Fitting a minibinder to a CBS domain protein

The surface to be covered is a mostly helical patch on DDB_G0289609, a CBS domain-containing protein from Dictyostelium discoideum. Leucines, valines and the chain's first methionine make it greasy, while arginines and a lysine add positive charge. A 66-residue minibinder meets it with its second and third helices and its tail. All structures and outcomes here are computed predictions, and no experiment supports them.

Target: MKVLVKQLMSKSLFTINLDTTLDVALKSLNANSIHRLPVVDNDGNLKGIITDRDLRLATDSPFLPENNEDRLEKLRLHKVSSIMKQNPVTIEDFSPVVEAAKLMRVTNVGGLPVLDKKGRLIGMVTRSDLLDLLIKVLEPVPPQS

Starting binder: MSEEYRAAMRAMYDAVAERFGRDEADRVIRQLRRRYPEPSAPEGSPAWREFLEIGEIVLAVTQDDD

A model of the two together, with the target as the first chain:
Amino acid sequence: MKVLVKQLMSKSLFTINLDTTLDVALKSLNANSIHRLPVVDNDGNLKGIITDRDLRLATDSPFLPENNEDRLEKLRLHKVSSIMKQNPVTIEDFSPVVEAAKLMRVTNVGGLPVLDKKGRLIGMVTRSDLLDLLIKVLEPVPPQS
Amino acid sequence: MSEEYRAAMRAMYDAVAERFGRDEADRVIRQLRRRYPEPSAPEGSPAWREFLEIGEIVLAVTQDDD
Repeated sequence: MKVLVKQLMSKSLFTINLDTTLDVALKSLNANSIHRLPVVDNDGNLKGIITDRDLRLATDSPFLPENNEDRLEKLRLHKVSSIMKQNPVTIEDFSPVVEAAKLMRVTNVGGLPVLDKKGRLIGMVTRSDLLDLLIKVLEPVPPQS
Repeated sequence: MSEEYRAAMRAMYDAVAERFGRDEADRVIRQLRRRYPEPSAPEGSPAWREFLEIGEIVLAVTQDDD
């Protein structure tokens, strides 16, 4: 199969800054119906990745307050840089899609930031994108009469 | 062709069945057999390489999300 990552990846790139608070990060994930966000510095350089699972685990900690006002205050006081996965595994835009699949399996991640040849963050490729491709590849061709 | 083809099909079947259920695994395997028939794809051919690449994608999408 000769599908490249740039052909499969979402063209709508959503990012957050290192200084973004956890409550704002959660709102961004929900508003955009996505499960992971690249975290960038002020120059747009990729610094990490944060997922809805990361945020859920942070709110389920036994050390977080249980009342709503204290939970919201805690979320607002913590930045994504404090809990993000640093130095995420990435893939280049002209890589074959099978290489994205191999990386996701080997590193056990559900999504990879996509970089161009200059190292600029230009997109994300995810297991959901791979699933969509697989469905199209395996879809029966209707008979034509 | 081979024990490799059948082993790959078994691995994909098991992965899809565990994640999405037996009915979905049966459907996927039928489509794979249709697209990549065992006797016609000699090792090293472009069709064989594409079959192995599809297998990587199947196994990636059937992993648990983190």

Each mutant is compared with the parent, the best design so far. Edits always refer to the binder.

Q: What does R35V+I57M+D66L do?

A: Predicted binding is about the same, so the parent stays. In the third helix, M57 adds target V97, L133 and L134 to its partners, but V35 in the second loses a hydrogen bond to the target's V137 backbone. Gain and loss may cancel.

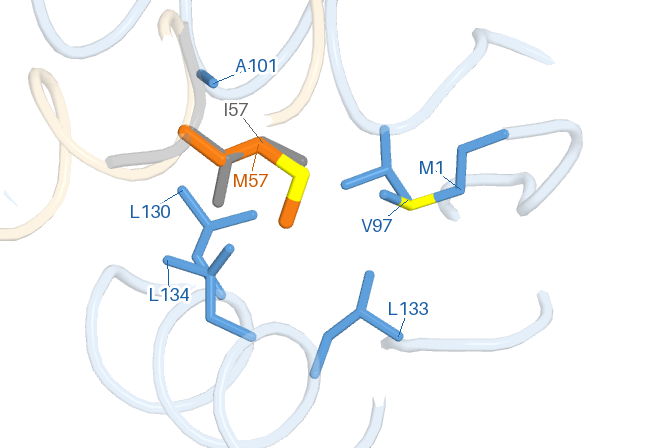
I57M near target M1, V97, L130, L133 and L134, with the old side chain gray, the new one orange and target residues blue. Dashes in these pictures mark polar contacts in a single prediction; a bond that most other predictions lack is treated as absent in the text.

Q: How about Q31M+A60E+V61L?

A: The predicted effect is strongly negative, and the mutant cannot be placed reliably. In the parent's third helix, A60 rests against target A101 and R105, and V61 against L130 and L131. Burying a charge at 60 is a plausible cost, though no edit is isolated.

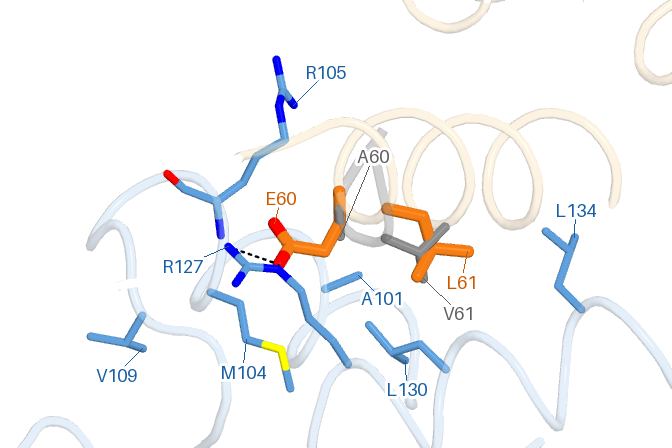
A60E+V61L near target A101, R105, R127 and L130.

Q: What happens with Q31R+A60V+Q63M+D64P?

A: This mutant is predicted to bind more tightly and becomes the parent. V60 keeps target A101 and R105 and reaches M104. In the tail, M63 gives up glutamine's side-chain hydrogen bonding and lies along target R105 and N108, while R31 and P64 keep their predecessors' contacts. A little more nonpolar bulk may suit this corner, since arginine's long stem offers a packing surface too.

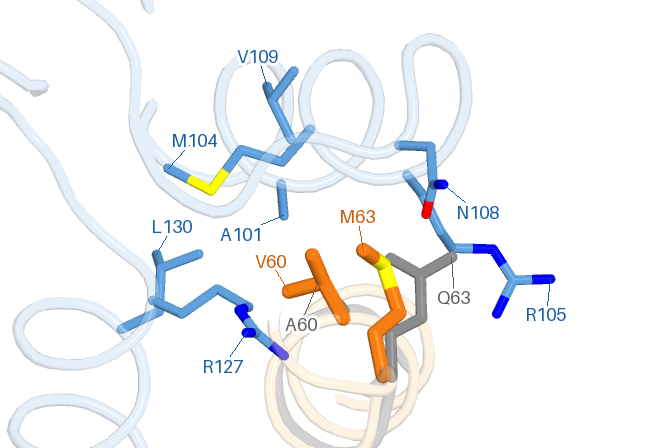
Q63M+A60V near target A101, M104, R105, N108 and R127.

Q: And R35V+I57E+V60Y?

A: Predicted binding is far weaker, with no dependable binding position. Glutamate puts a charge where I57 meets the target's oily M1 and L130, and tyrosine may be too large for valine's space.

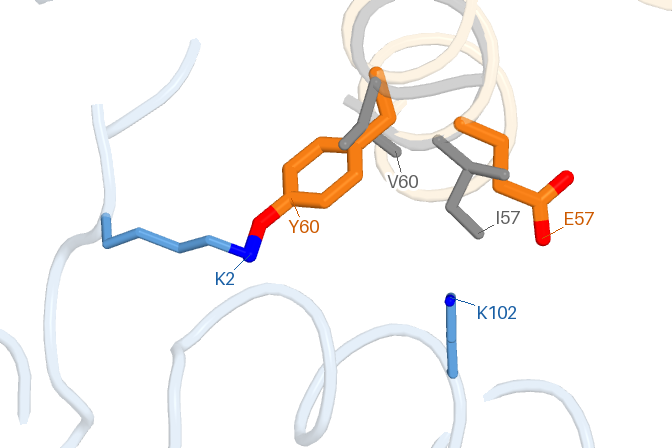
V60Y+I57E near target K2 and K102, with the old binder laid onto the new pose.

Q: What comes of V28T+I54V?

A: The predicted effect is positive, and both edits carry forward. Position 28 loses a marginal touch on target L138, and V54 only grazes target M1 and V137, where isoleucine sat firmly. The contacts do not explain the gain.

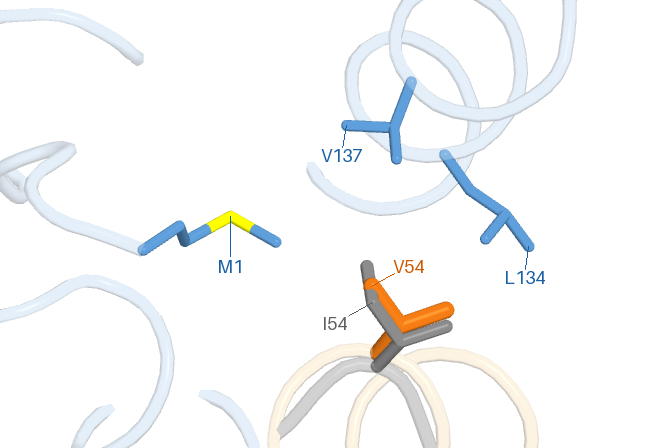
I54V near target M1, L134 and V137.

Q: How does E56L+V60I+V61I fare?

A: It is predicted to bind far more weakly, and its placement is uncertain. Leucine cannot keep E56's salt bridge to target R105, and two enlarged side chains may crowd the third helix's contact face.

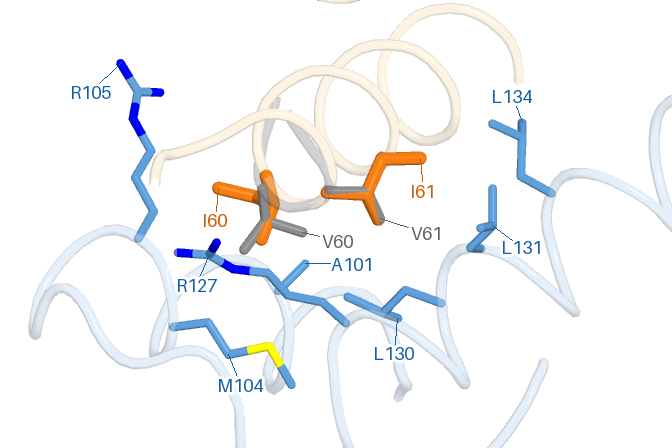
V60I+V61I near target A101, M104, L130 and L131.

Q: What would you expect from V61Y+M63W?

A: Predicted binding is much weaker, and no trustworthy complex emerges. The parent's V61 fits against target L130 and L131, and its M63 against M104, R105, N108 and R127. Large rings may not fit there.

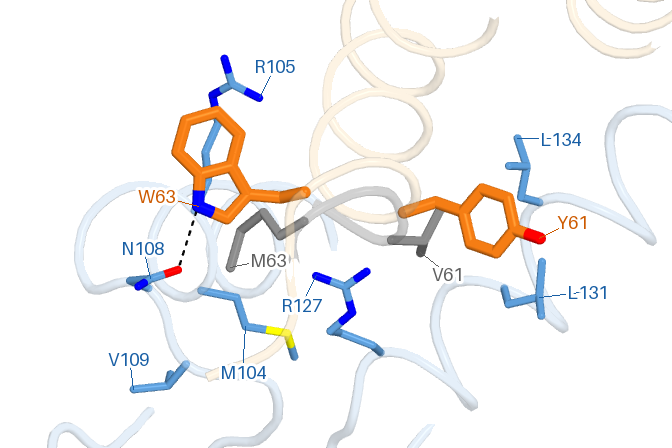
M63W+V61Y near target M104, R105, R127 and L131.

Q: And from I57A+V61Y?

A: The predicted effect is strongly negative, again without a reliable placement. Alanine removes most of the side chain that meets target M1 and L130. This mutant shares V61Y with the previous one, which casts suspicion on tyrosine without isolating it.

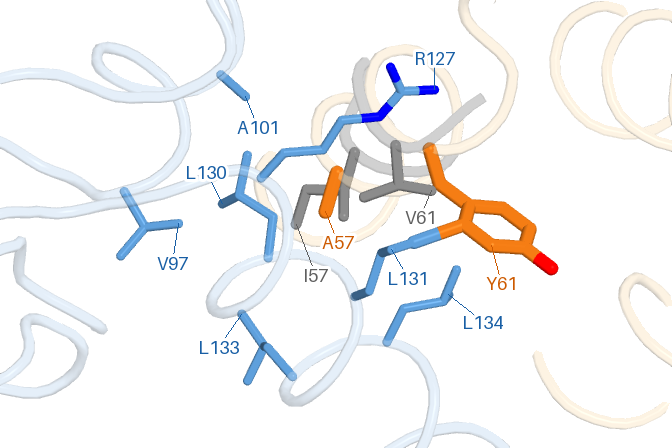
V61Y+I57A near target V97, L130, L131 and L134.

Q: What does R6E+P39A bring?

A: Predicted binding is slightly stronger, making this the parent. Neither position, in the first helix and a loop respectively, holds a target contact before or after, so the interface offers no explanation.

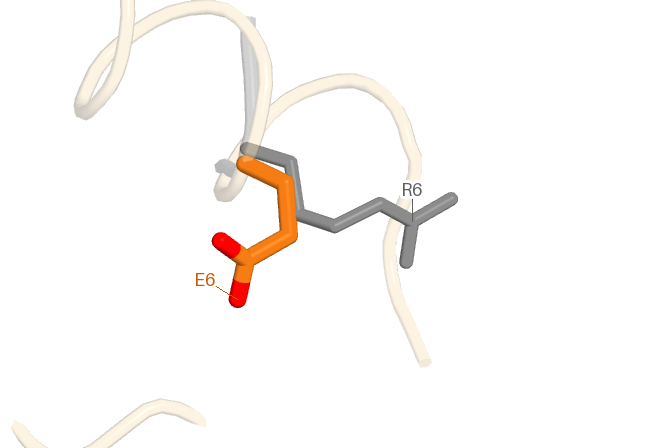
R6E, with no target residue close enough to be drawn.

Q: How does E18R+Y36W turn out?

A: It is predicted to bind more weakly. Position 18 stays off the target, and loop residue W36 only brushes target V137 and L138. Elsewhere, binder E50 and I57 lose target M1, and binder R31 loses target L138, so the cost may be indirect.

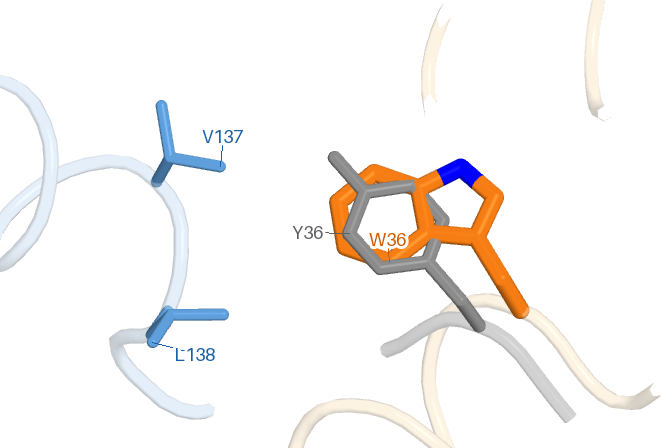
Y36W near target V137 and L138.

Q: What about F20W+R34A+Y36W?

A: The predicted effect is positive, and all three edits enter the parent. From the first helix, W20 reaches target L131, whereas phenylalanine had no lasting contact. A34 gives up only faint contacts, and W36 remains marginal. The larger ring at 20 covering a leucine is the likeliest reason.

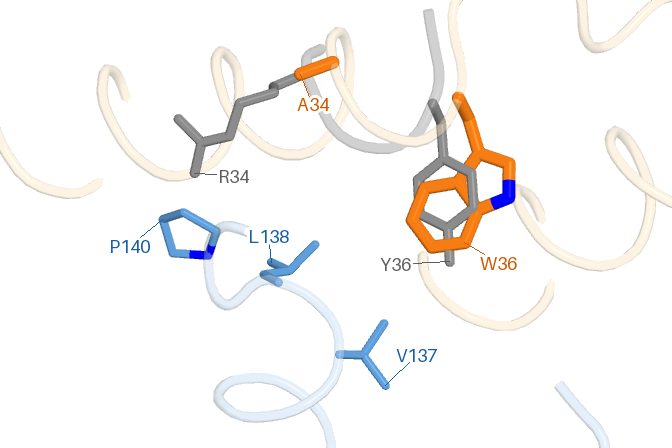
Y36W+R34A near target V137, L138 and P140.

Q: What follows from W20F+M63Q+P64D?

A: Predicted binding is weaker. With these starting residues restored, position 20 loses target L131 and position 63 loses target R127, although D64 hydrogen-bonds to that arginine through its backbone. This supports W20, M63 and P64 as a group.

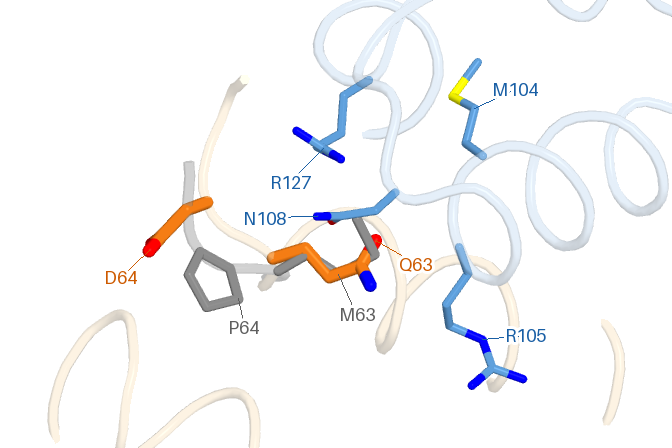
M63Q+P64D near target M104, R105, N108 and R127.

Q: Where does R27E+S45T+V58I lead?

A: The predicted effect is neutral, and the parent stands. Positions 27 and 45 lie off the interface, and I58 leans on target L134 as valine does.

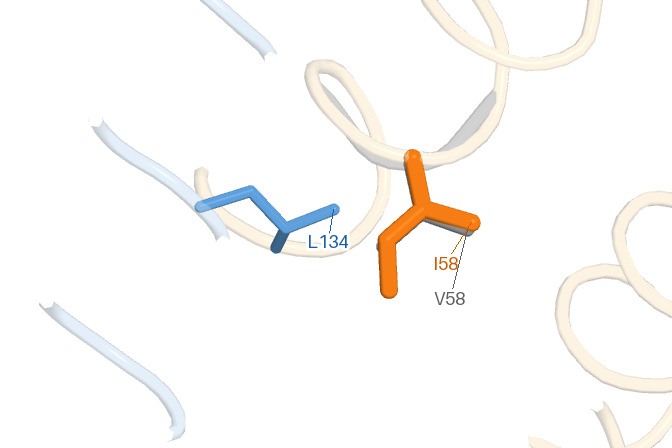
V58I beside target L134.

Q: What is the effect of S45D+V58A+M63R+D65Q?

A: This mutant is predicted to bind much more weakly. R63 makes new hydrogen bonds but brings positive charge beside target R105, and Q65 forfeits the salt bridge to target R127. Binder W20 and R31 lose their leucine partners while other first-helix residues gain contacts, suggesting that the binder shifts.

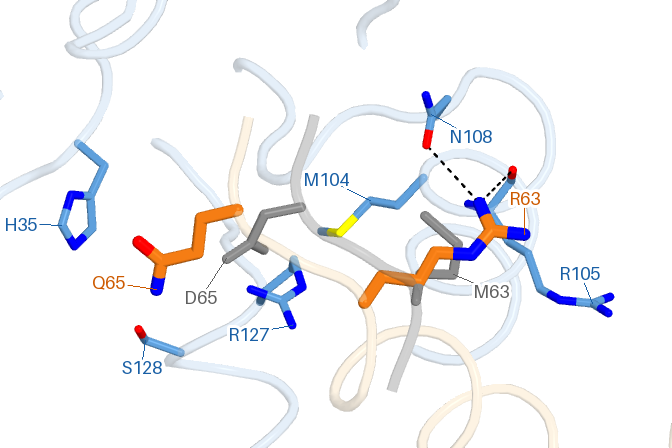
M63R+D65Q near target H35, R105, N108 and R127.

Q: And of L59Q+D66S?

A: Predicted binding is essentially unchanged, so neither edit is kept. Q59 still lies against target R105. S66 adds a hydrogen bond to target N108, perhaps offset by contacts lost elsewhere with target M1 and L131.

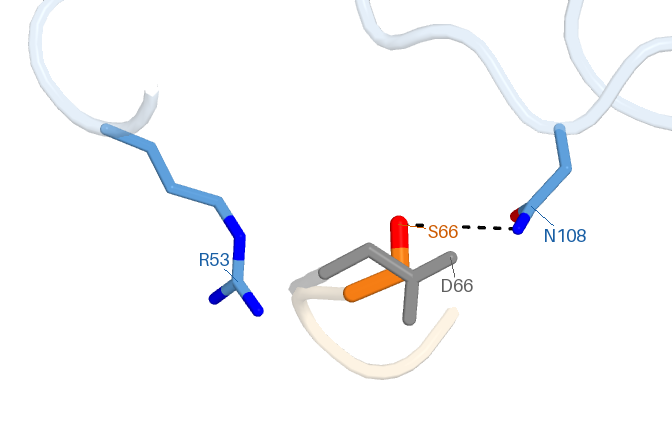
D66S near target R53 and N108.

Q: How does R31Q+E50R compare?

A: The predicted effect is negative. E50 rests on target M1, whereas R50 loses that contact and approaches target K2, probably meeting repulsion. Q31 keeps target L138 but no longer reaches P140.

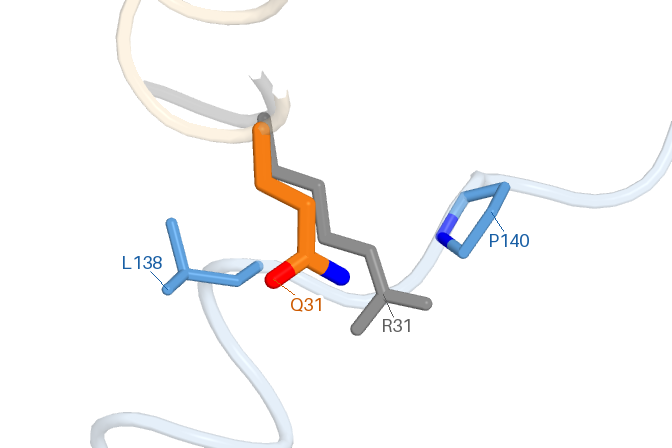
R31Q near target L138 and P140.

Q: What happens with E56Y+I57V+M63A?

A: Predicted binding is far weaker. Y56 keeps target K102 but loses V98 and the R105 salt bridge, while A63 leaves target R105 and scarcely reaches R127. V57 retains isoleucine's partners, so the other two edits are likelier causes.

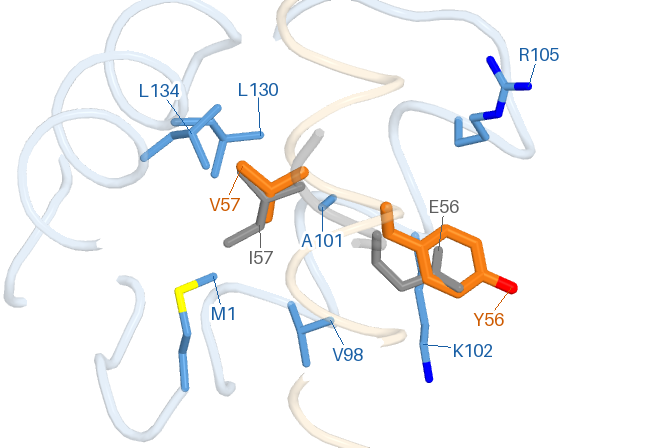
I57V+E56Y near target M1, V98, K102, R105 and L130.

The best design overall is the parent formed by F20W+R34A+Y36W. In full it carries R6E+F20W+V28T+Q31R+R34A+Y36W+P39A+I54V+A60V+Q63M+D64P. Its interface is modelled with confidence, and its predicted binding is far stronger than the starting binder's.

Final binder: MSEEYEAAMRAMYDAVAERWGRDEADRTIRRLRARWPEASAPEGSPAWREFLEVGEIVLVVTMPDD

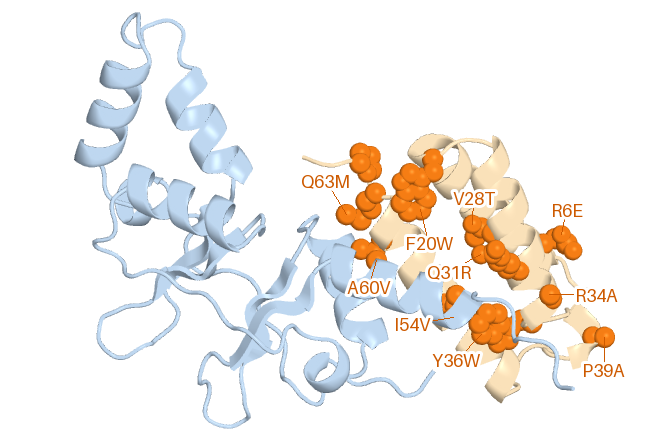
The final complex, with the target pale blue, the binder pale orange and side chains that differ from the start as orange spheres.

What, then, does this target want? The predictions favor a third helix with moderately sized nonpolar side chains: I57 against target M1 and L130, valine or isoleucine at 58 against target L134, V60 against target A101 and M104, and V61 against target L130 and L131. Around that core, binder W20 covers target L131, and binder R31 and L32 cover target L138. At the target's arginines, they favor acids and flexible nonpolar packing, with binder E56 paired to R105, binder D65 paired to R127, and binder M63 lying along both.

They disfavor mutants that put charge at binder positions 57 or 60, put large rings at 60 or 61, remove the acid at 56, or place arginine at 50 or 63 near the target's own positive charges. Since every mutant combines edits, each of these preferences remains an inference.